Side-chain preferences of a minibinder against a Paraburkholderia DUF3168 protein

The site on this DUF3168 domain-containing protein from Paraburkholderia is a broad beta-sheet face bordered by loops, where nonpolar side chains lie among threonines, a histidine and several acidic residues. A binder has to cover the greasy patches without leaving the polar groups cut off from both water and hydrogen-bonding partners.

Target sequence: MSLKADIYAALVAILPNSHNVELPPDPTWPALVYTTHTDEESGWVMGGGYDLHTVTIAILGRDTDENTALRDQIVEAFEQMDDFLLVESEGDSNFEGAAAVYAYLIMIQLRTRRP

Starting minibinder, 75 residues: MEIKVKNEEEAKKVFKELAEKYRKEARELGKIFQAKLLQSKKSKSFFQVFLFVASDISATVVFVNLEIVDEDENN

A model of the two together, with the target as the first chain:
């Protein structure tokens, strides 16, 4: 299974400044940071089942219009994946006061069948 | 990082505790702070905490998975 590689490739194609889990030192903006979480789901009599994958993507940037454009590209790319299930949640991060960098978050779910 | 919780109220409590810890650290270091609790509505009682602490020269992103584990599942 190369789902994690497919996720990384899709994000880097949209923005080369894409990172799994953590940002590098001295980050530049905009940047994408994402994480994946996989749950096993039972439900097949024959011992097979599904893996439910939650991909959470943070779009980090100084320009909220640019962040929204990136969000559109990301959702479009994931919607074209065979394993795509839905966009589960999305929206701006909570913050107070003026921030130099704004975050937009997307939680996407993919589902793969186990052999 | 994953934290198992008993219900939504406990998930929100863990979020508030994590957010307060990182907010205090950001304030002491003169960094910006942003936080968000994301909730999955369809597949599982799954939440994710997003925390962002940044300055001109450094940034930290933290994702913490919160999964509701119903104690009744052991019945």
């Amino acid at each position: 299974m190369s789902l994690k590689a497919d996720i990384y490739a899709a994000l880097v194609a949209i923005l080369p400044n894409s990172h799994n889990v953590e940002l590098p030192p001295d980050p530049t903006w905009p940047a994408l940071v994402y994480t994946t979480h996989t749950d096993e789901e039972s439900g097949w009599v024959m011992g097979g089942g599904y893996d439910l994958h939650t991909v959470t993507i943070a779009i980090l940037g100084r320009d909220t219009d640019e962040n929204t454009a990136l969000r559109d590209q990301i959702v479009e790319a994931f919607e074209q994946m065979d394993d795509f299930l839905l966009v589960e949640s999305e929206g701006d991060s909570n913050f107070e006061g003026a921030a130099a960098v704004y975050a937009y978050l997307i939680m996407i779910q993919l589902r793969t069948r186990r052999p | 990082m994953e934290i198992k919780v008993k219900n939504e109220e406990e998930a929100k409590k863990v979020f508030k505790e994590l957010a307060e810890k990182y907010r205090k650290e950001a304030r002491e270091l003169g960094k910006i702070f942003q936080a968000k609790l994301l909730q999955s509505k369809k597949s599982k009682s799954f939440f994710q905490v997003f925390l962002f602490v940044a300055s001109d020269i450094s940034a930290t992103v933290v994702f913490v998975n919160l999964e509701i584990v119903d104690e009744d599942e052991n019945n």

All structures and binding effects described here are computed, and confirming them would take experiments. The binder lays its second, third and fourth strands against the target, and each round mutates the best design so far.

Round 1 changes binder Gln48 to Asn in the third strand, where the glutamine rests against target Thr56 and hydrogen bonds to it. The prediction for this mutation is that binding is sharply down. The variant cannot be placed on the target with confidence. Asparagine keeps the amide but is one methylene shorter, so it may fall short of the threonine. Gln48 stays.

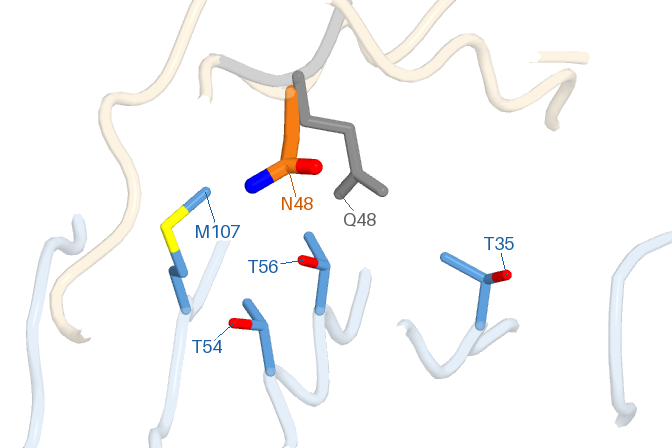
Gln48 to Asn, overlaid on the earlier pose, with the old side chain in gray, the new one in orange and target Thr35, Thr54, Thr56 and Met107 in blue. Dashes in these pictures mark polar contacts in a single prediction; the discussion ignores those that don't recur across predictions.

Round 2 changes Ala35 to Ser in the binder's second strand, whose backbone here hydrogen bonds to that of target Asn94. In the model, this seems to help binding. Serine keeps the backbone bond, and neighboring binder Lys36 gains contact with target Gly91. The hydroxyl has no evident target partner, so the benefit may come from a small shift in how the strand sits. Ser35 is carried forward.

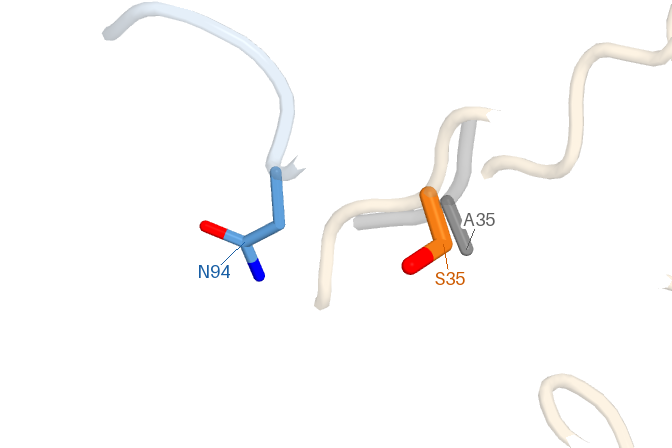
Ala35 to Ser, with target Asn94.

Round 3 combines Phe46 to Tyr in the third strand with Asn65 to His in the fourth. The phenylalanine touches target His37 and Thr54, and the asparagine hydrogen bonds to that same histidine. The pair probably improves binding, by the computed estimate. Binder Tyr46 lies against target Thr54 and Met107 and hydrogen bonds to target Glu88 and Gln109, while binder His65 both bonds to and presses against target His37. Nearby, binder Phe63 gains contact with target Val33 and Tyr34, as binder Val61 loses the former. Rings bearing polar groups plausibly suit this mixed surface, although neither mutation can be credited alone. Both are kept.

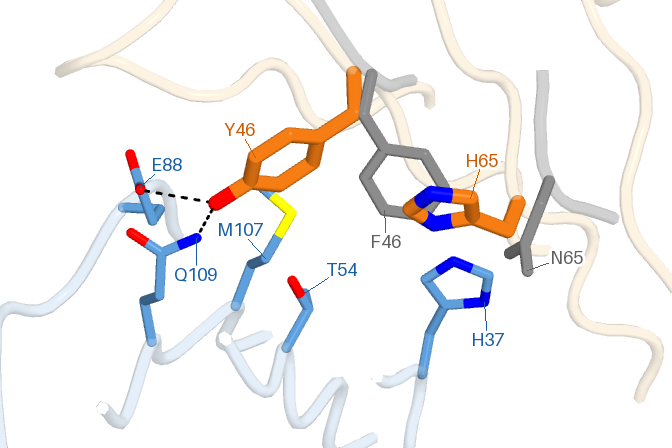
Phe46 to Tyr and Asn65 to His, with target His37, Thr54, Glu88, Met107 and Gln109.

Round 4 tries Gln48 to Asn in the updated binder, where the glutamine touches target Thr56 and Met107. With asparagine installed, the design is expected to be an inferior binder. Asn48 reaches only target Met107, and binder Tyr46 loses its contact with that methionine. A side chain too short for target Thr56 is again a likely cause, and the mutation is dropped.

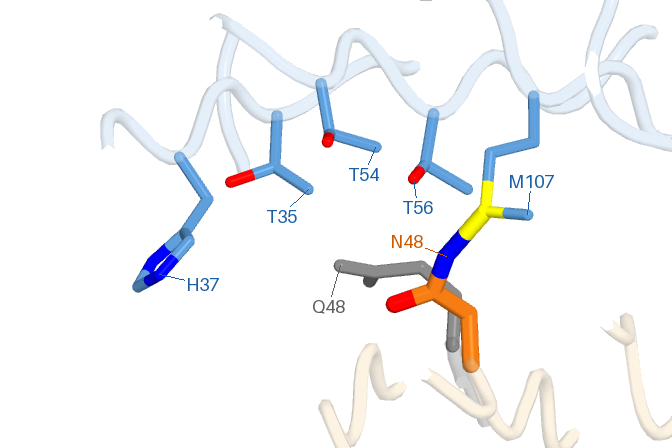
Gln48 to Asn, with target Thr35, His37, Thr54, Thr56 and Met107.

Round 5 changes Ser45 to Lys, at a binder loop position with no lasting target contact. The variant is predicted to bind more tightly than the best design so far. The lysine has no regular partner either, but binder Lys41 gains a hydrogen bond to the backbone of target Val87, and binder Tyr46 trades target Met107 for Asp39 and Leu52. The effect may be indirect, through loop shape or added positive charge near an acidic surface. Lys45 is carried forward.

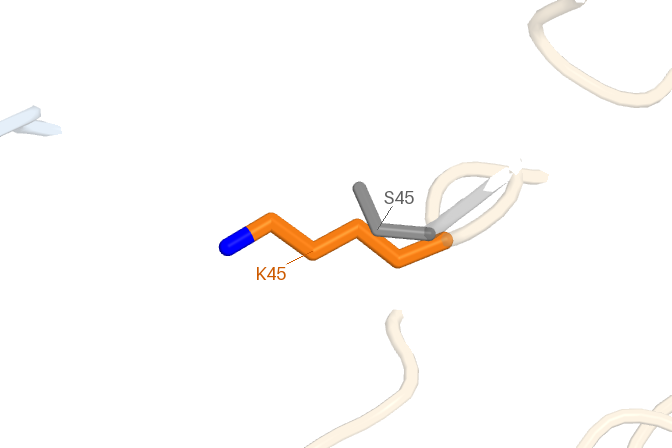
Ser45 to Lys, with no target residue near enough to be drawn.

Round 6 pairs Tyr46 to Phe with Glu67 to Ile. The tyrosine lies against target Asp39 and Leu52, and the glutamate, in the fourth strand, sits near the like charge of that aspartate. Given these mutations, the model expects greatly diminished binding. Phe46 moves to target Thr54 and Met107, Ile67 makes no stable target contact, and binder Lys41 loses its bond to target Val87. Any relief of charge repulsion is apparently outweighed. Loss of the hydroxyl would fit round 3, but the isoleucine could also be responsible. Neither is kept.

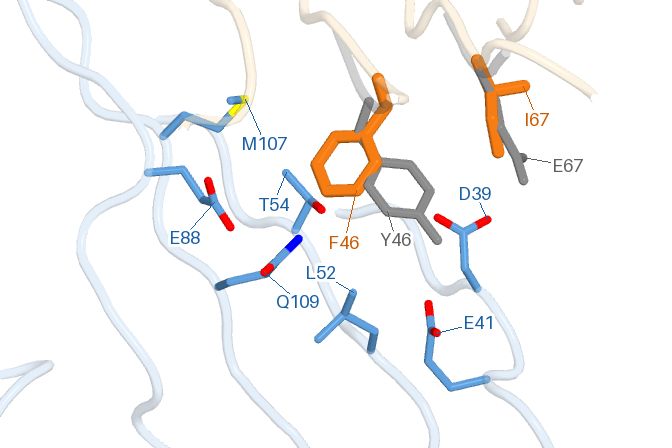
Tyr46 to Phe and Glu67 to Ile, with target residues including Asp39, Leu52, Thr54 and Met107.

Round 7 changes Ser40 to Asn in the binder loop, where the serine sits against target Glu88. Here the computed call is that binding is down. Asparagine still touches the glutamate, but binder Lys41 loses its bond to target Val87, and binder Tyr46 leaves target Leu52 while gaining a hydrogen bond to target Asp39. The larger polar side chain may unsettle the loop. Ser40 stays.

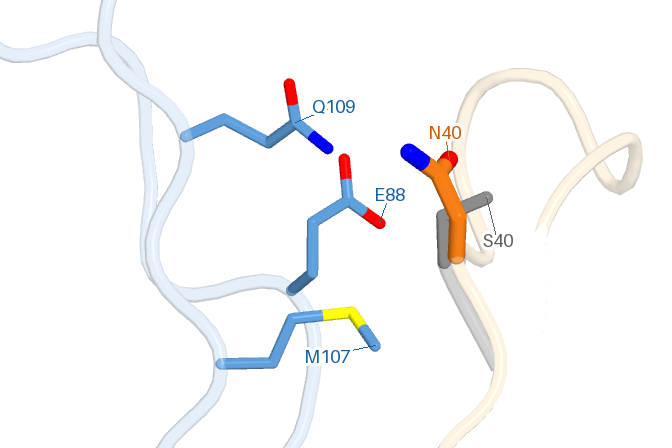
Ser40 to Asn, with target Glu88, Met107 and Gln109.

Round 8 changes Phe52 to Met in the third strand, where the ring covers target Leu60 and Val101. The mutation seems neutral for predicted binding. Methionine holds only the leucine. Elsewhere, binder Phe33 gains a backbone hydrogen bond with target Glu96, while the bonds to target Val87 and His37 are lost. A long, flexible nonpolar chain appears to be an adequate substitute, but it brings no advantage and Phe52 remains.

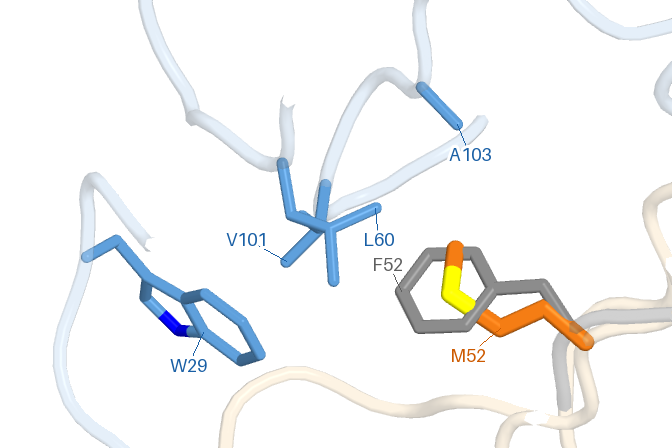
Phe52 to Met, with target Trp29, Leu60, Val101 and Ala103.

Round 9 combines Ile32 to Val with Ser40 to Pro, at binder positions that touch target Ala99 and Glu88, respectively. Together they probably make no difference to modelled binding. Both contacts survive, and the proline also reaches target Met107. Binder Lys41 pairs its backbone with that of target Glu88, while binder Tyr46 gives up target Asp39 and Leu52 for a hydrogen bond to Thr54. The loop seems able to accommodate a compact proline, though the two mutations could be offsetting each other. Neither is adopted.

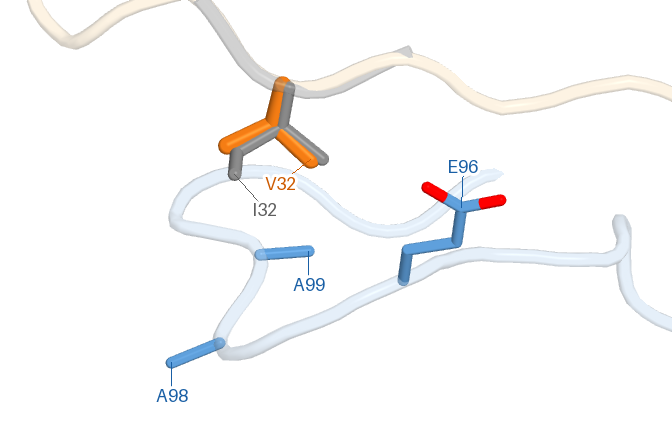
Ile32 to Val, with target Glu96, Ala98 and Ala99.

Round 10 changes Phe33 to Lys in the second strand, where the phenylalanine only grazes target Asn94, Phe95 and Glu96. With lysine in place, the design is predicted to be a far poorer binder, and no reliable bound arrangement emerges. Such light contacts do not explain the loss. The ring may instead support the binder's own fold and so position this strand. Phe33 stays.

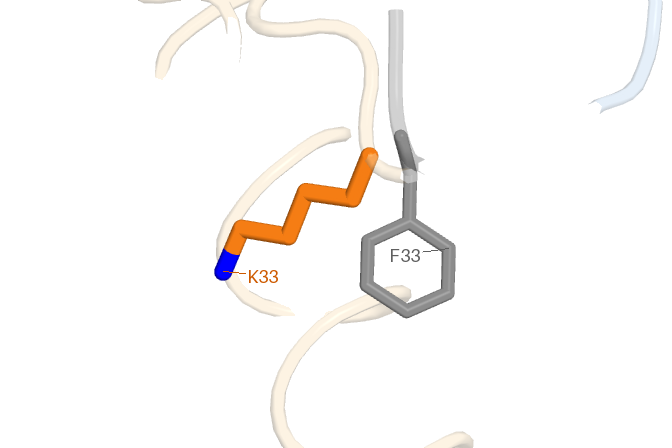
Phe33 to Lys, overlaid on the earlier pose, with no target residue near enough to be drawn.

Round 11 changes Phe63 to Ser in the fourth strand, where the ring spans target Val33, Tyr34, Thr35 and Thr56. This variant is computed to bind far less tightly than the best design so far, and its position on the target is uncertain. A small polar side chain presumably leaves bare the patch that the ring covered. The mutation is dropped.

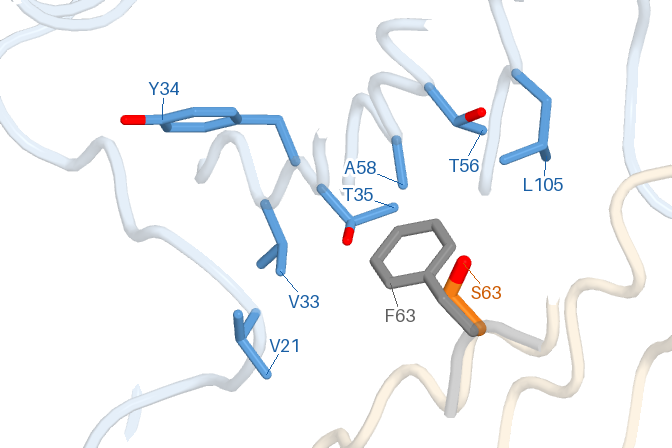
Phe63 to Ser, overlaid on the earlier pose, with target residues including Val33, Tyr34, Thr35 and Thr56.

Round 12 changes binder Gln48 to Trp, over target Thr56 and Met107. Given tryptophan here, the model expects much weaker binding. The indole touches target Thr54 and Met107 but not Thr56, and the binder loop loses the contact of Ser40 with target Glu88 and the bond from Lys41 to target Val87. Both shorter and bulkier replacements fare worse, which suggests that this position needs glutamine's slender reach. Gln48 is retained.

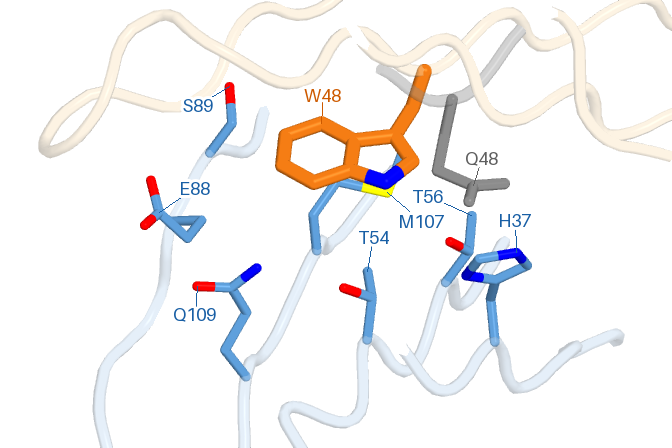
Gln48 to Trp, with target residues including Thr54, Thr56, Glu88 and Met107.

Round 13 pairs Lys42 to Glu with Phe52 to Val. The loop lysine hydrogen bonds through its backbone to target Glu88, and the phenylalanine covers target Leu60 and Val101. The prediction is that binding is down by a wide margin. Glu42 keeps the backbone bond and touches target Leu86, whereas Val52 has no consistent hold on the target. Valine is probably too short for that nonpolar patch, and a new carboxylate near target Glu88 may add repulsion, but the two effects cannot be separated. Both mutations are discarded.

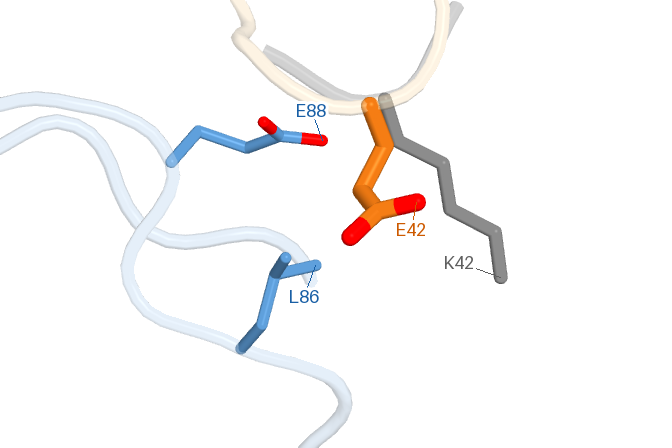
Lys42 to Glu, with target Leu86 and Glu88.

Round 14 changes binder Lys42 to Asn, at the same backbone link to target Glu88. As modelled, this seems to leave binding about the same. The link persists, as expected of a bond that does not use the side chain, although binder Gln48 loses contact with target Met107. A positive charge thus appears dispensable here, which leaves open whether a negative one is tolerated. Lys42 remains.

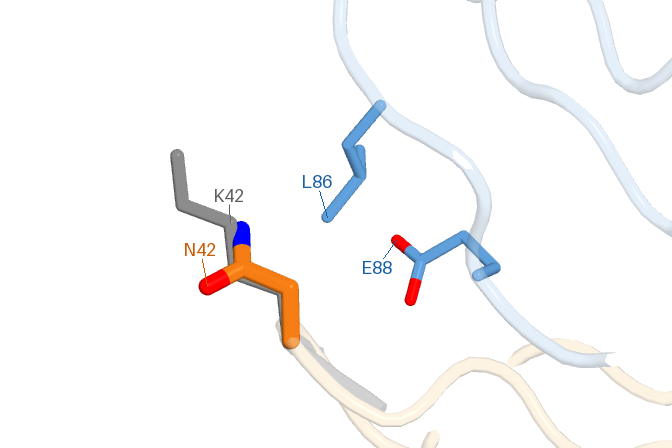
Lys42 to Asn, with target Leu86 and Glu88.

Round 15 changes binder Phe63 to Val, over target Val33, Tyr34, Thr35 and Thr56. By the computed estimate, this probably impairs binding severely, and no dependable complex is obtained. Valine is nonpolar and well suited to strands, so this result and that of serine suggest that the patch needs the breadth of the ring. Phe63 stays.

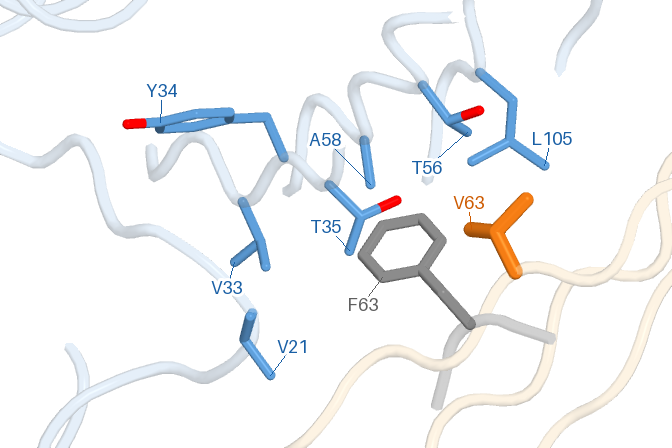
Phe63 to Val, with target residues including Val33, Tyr34, Thr35 and Thr56.

Round 16 changes Leu38 to Pro in the second strand, where the leucine nestles among target Ser89, Glu90, Leu105 and Met107. With proline installed, the design is expected to be a much inferior binder, and it finds no convincing placement. Proline removes both the leucine's reach and a backbone hydrogen-bond donor, so lost packing and a distorted strand are both plausible causes. Leu38 is retained.

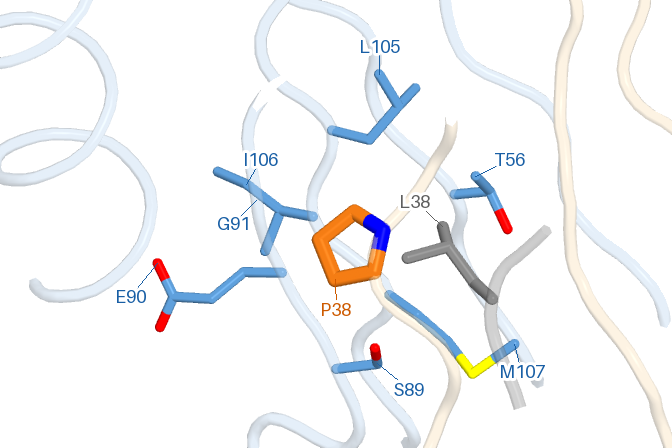
Leu38 to Pro, overlaid on the earlier pose, with target residues including Ser89, Glu90, Leu105 and Met107.

The best design overall is that of round 5, carrying Ala35 to Ser, Ser45 to Lys, Phe46 to Tyr and Asn65 to His. Its interface is confidently modelled, and its predicted binding is far better than that of the start.

Final sequence: MEIKVKNEEEAKKVFKELAEKYRKEARELGKIFQSKLLQSKKSKKYFQVFLFVASDISATVVFVHLEIVDEDENN

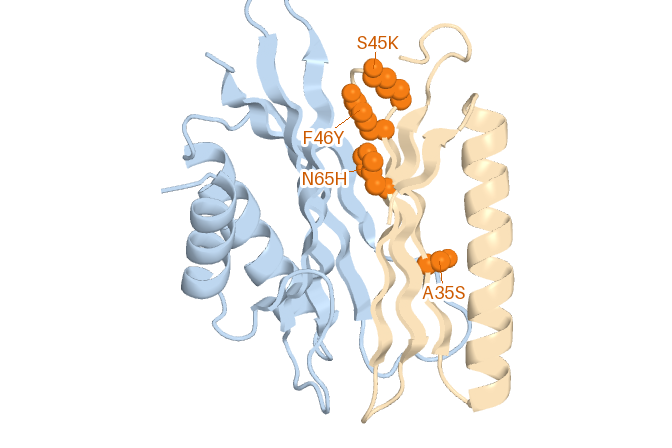
The whole final complex, with the target in pale blue, the binder in pale orange and the side chains that differ from the start as orange spheres.

Against this target, the predictions favor a binder whose strands present large nonpolar side chains: Phe63 over target Val33, Tyr34 and Thr35, Leu38 on target Leu105 and Met107, and phenylalanine or methionine at position 52 against target Leu60. Binder Phe50 also covers the sheet, and binder Gln34 and Lys36 supply hydrogen bonds, though these positions are untested. Where the surface is more polar, the preferred binder residues are Gln48 over target Thr56 and, as a pair, Tyr46 and His65 near target Asp39 and His37. Binder Ser35, Lys45 and Phe33 are also favored, probably for indirect reasons.

The binder loop beside target Glu88 allows some latitude, accepting asparagine at position 42 and, at least alongside Val32, proline at 40. The predictions disfavor asparagine at binder position 40, small side chains at 63, asparagine or tryptophan at 48, lysine at 33 and proline at 38, as well as the combinations of Phe46 with Ile67 and Glu42 with Val52.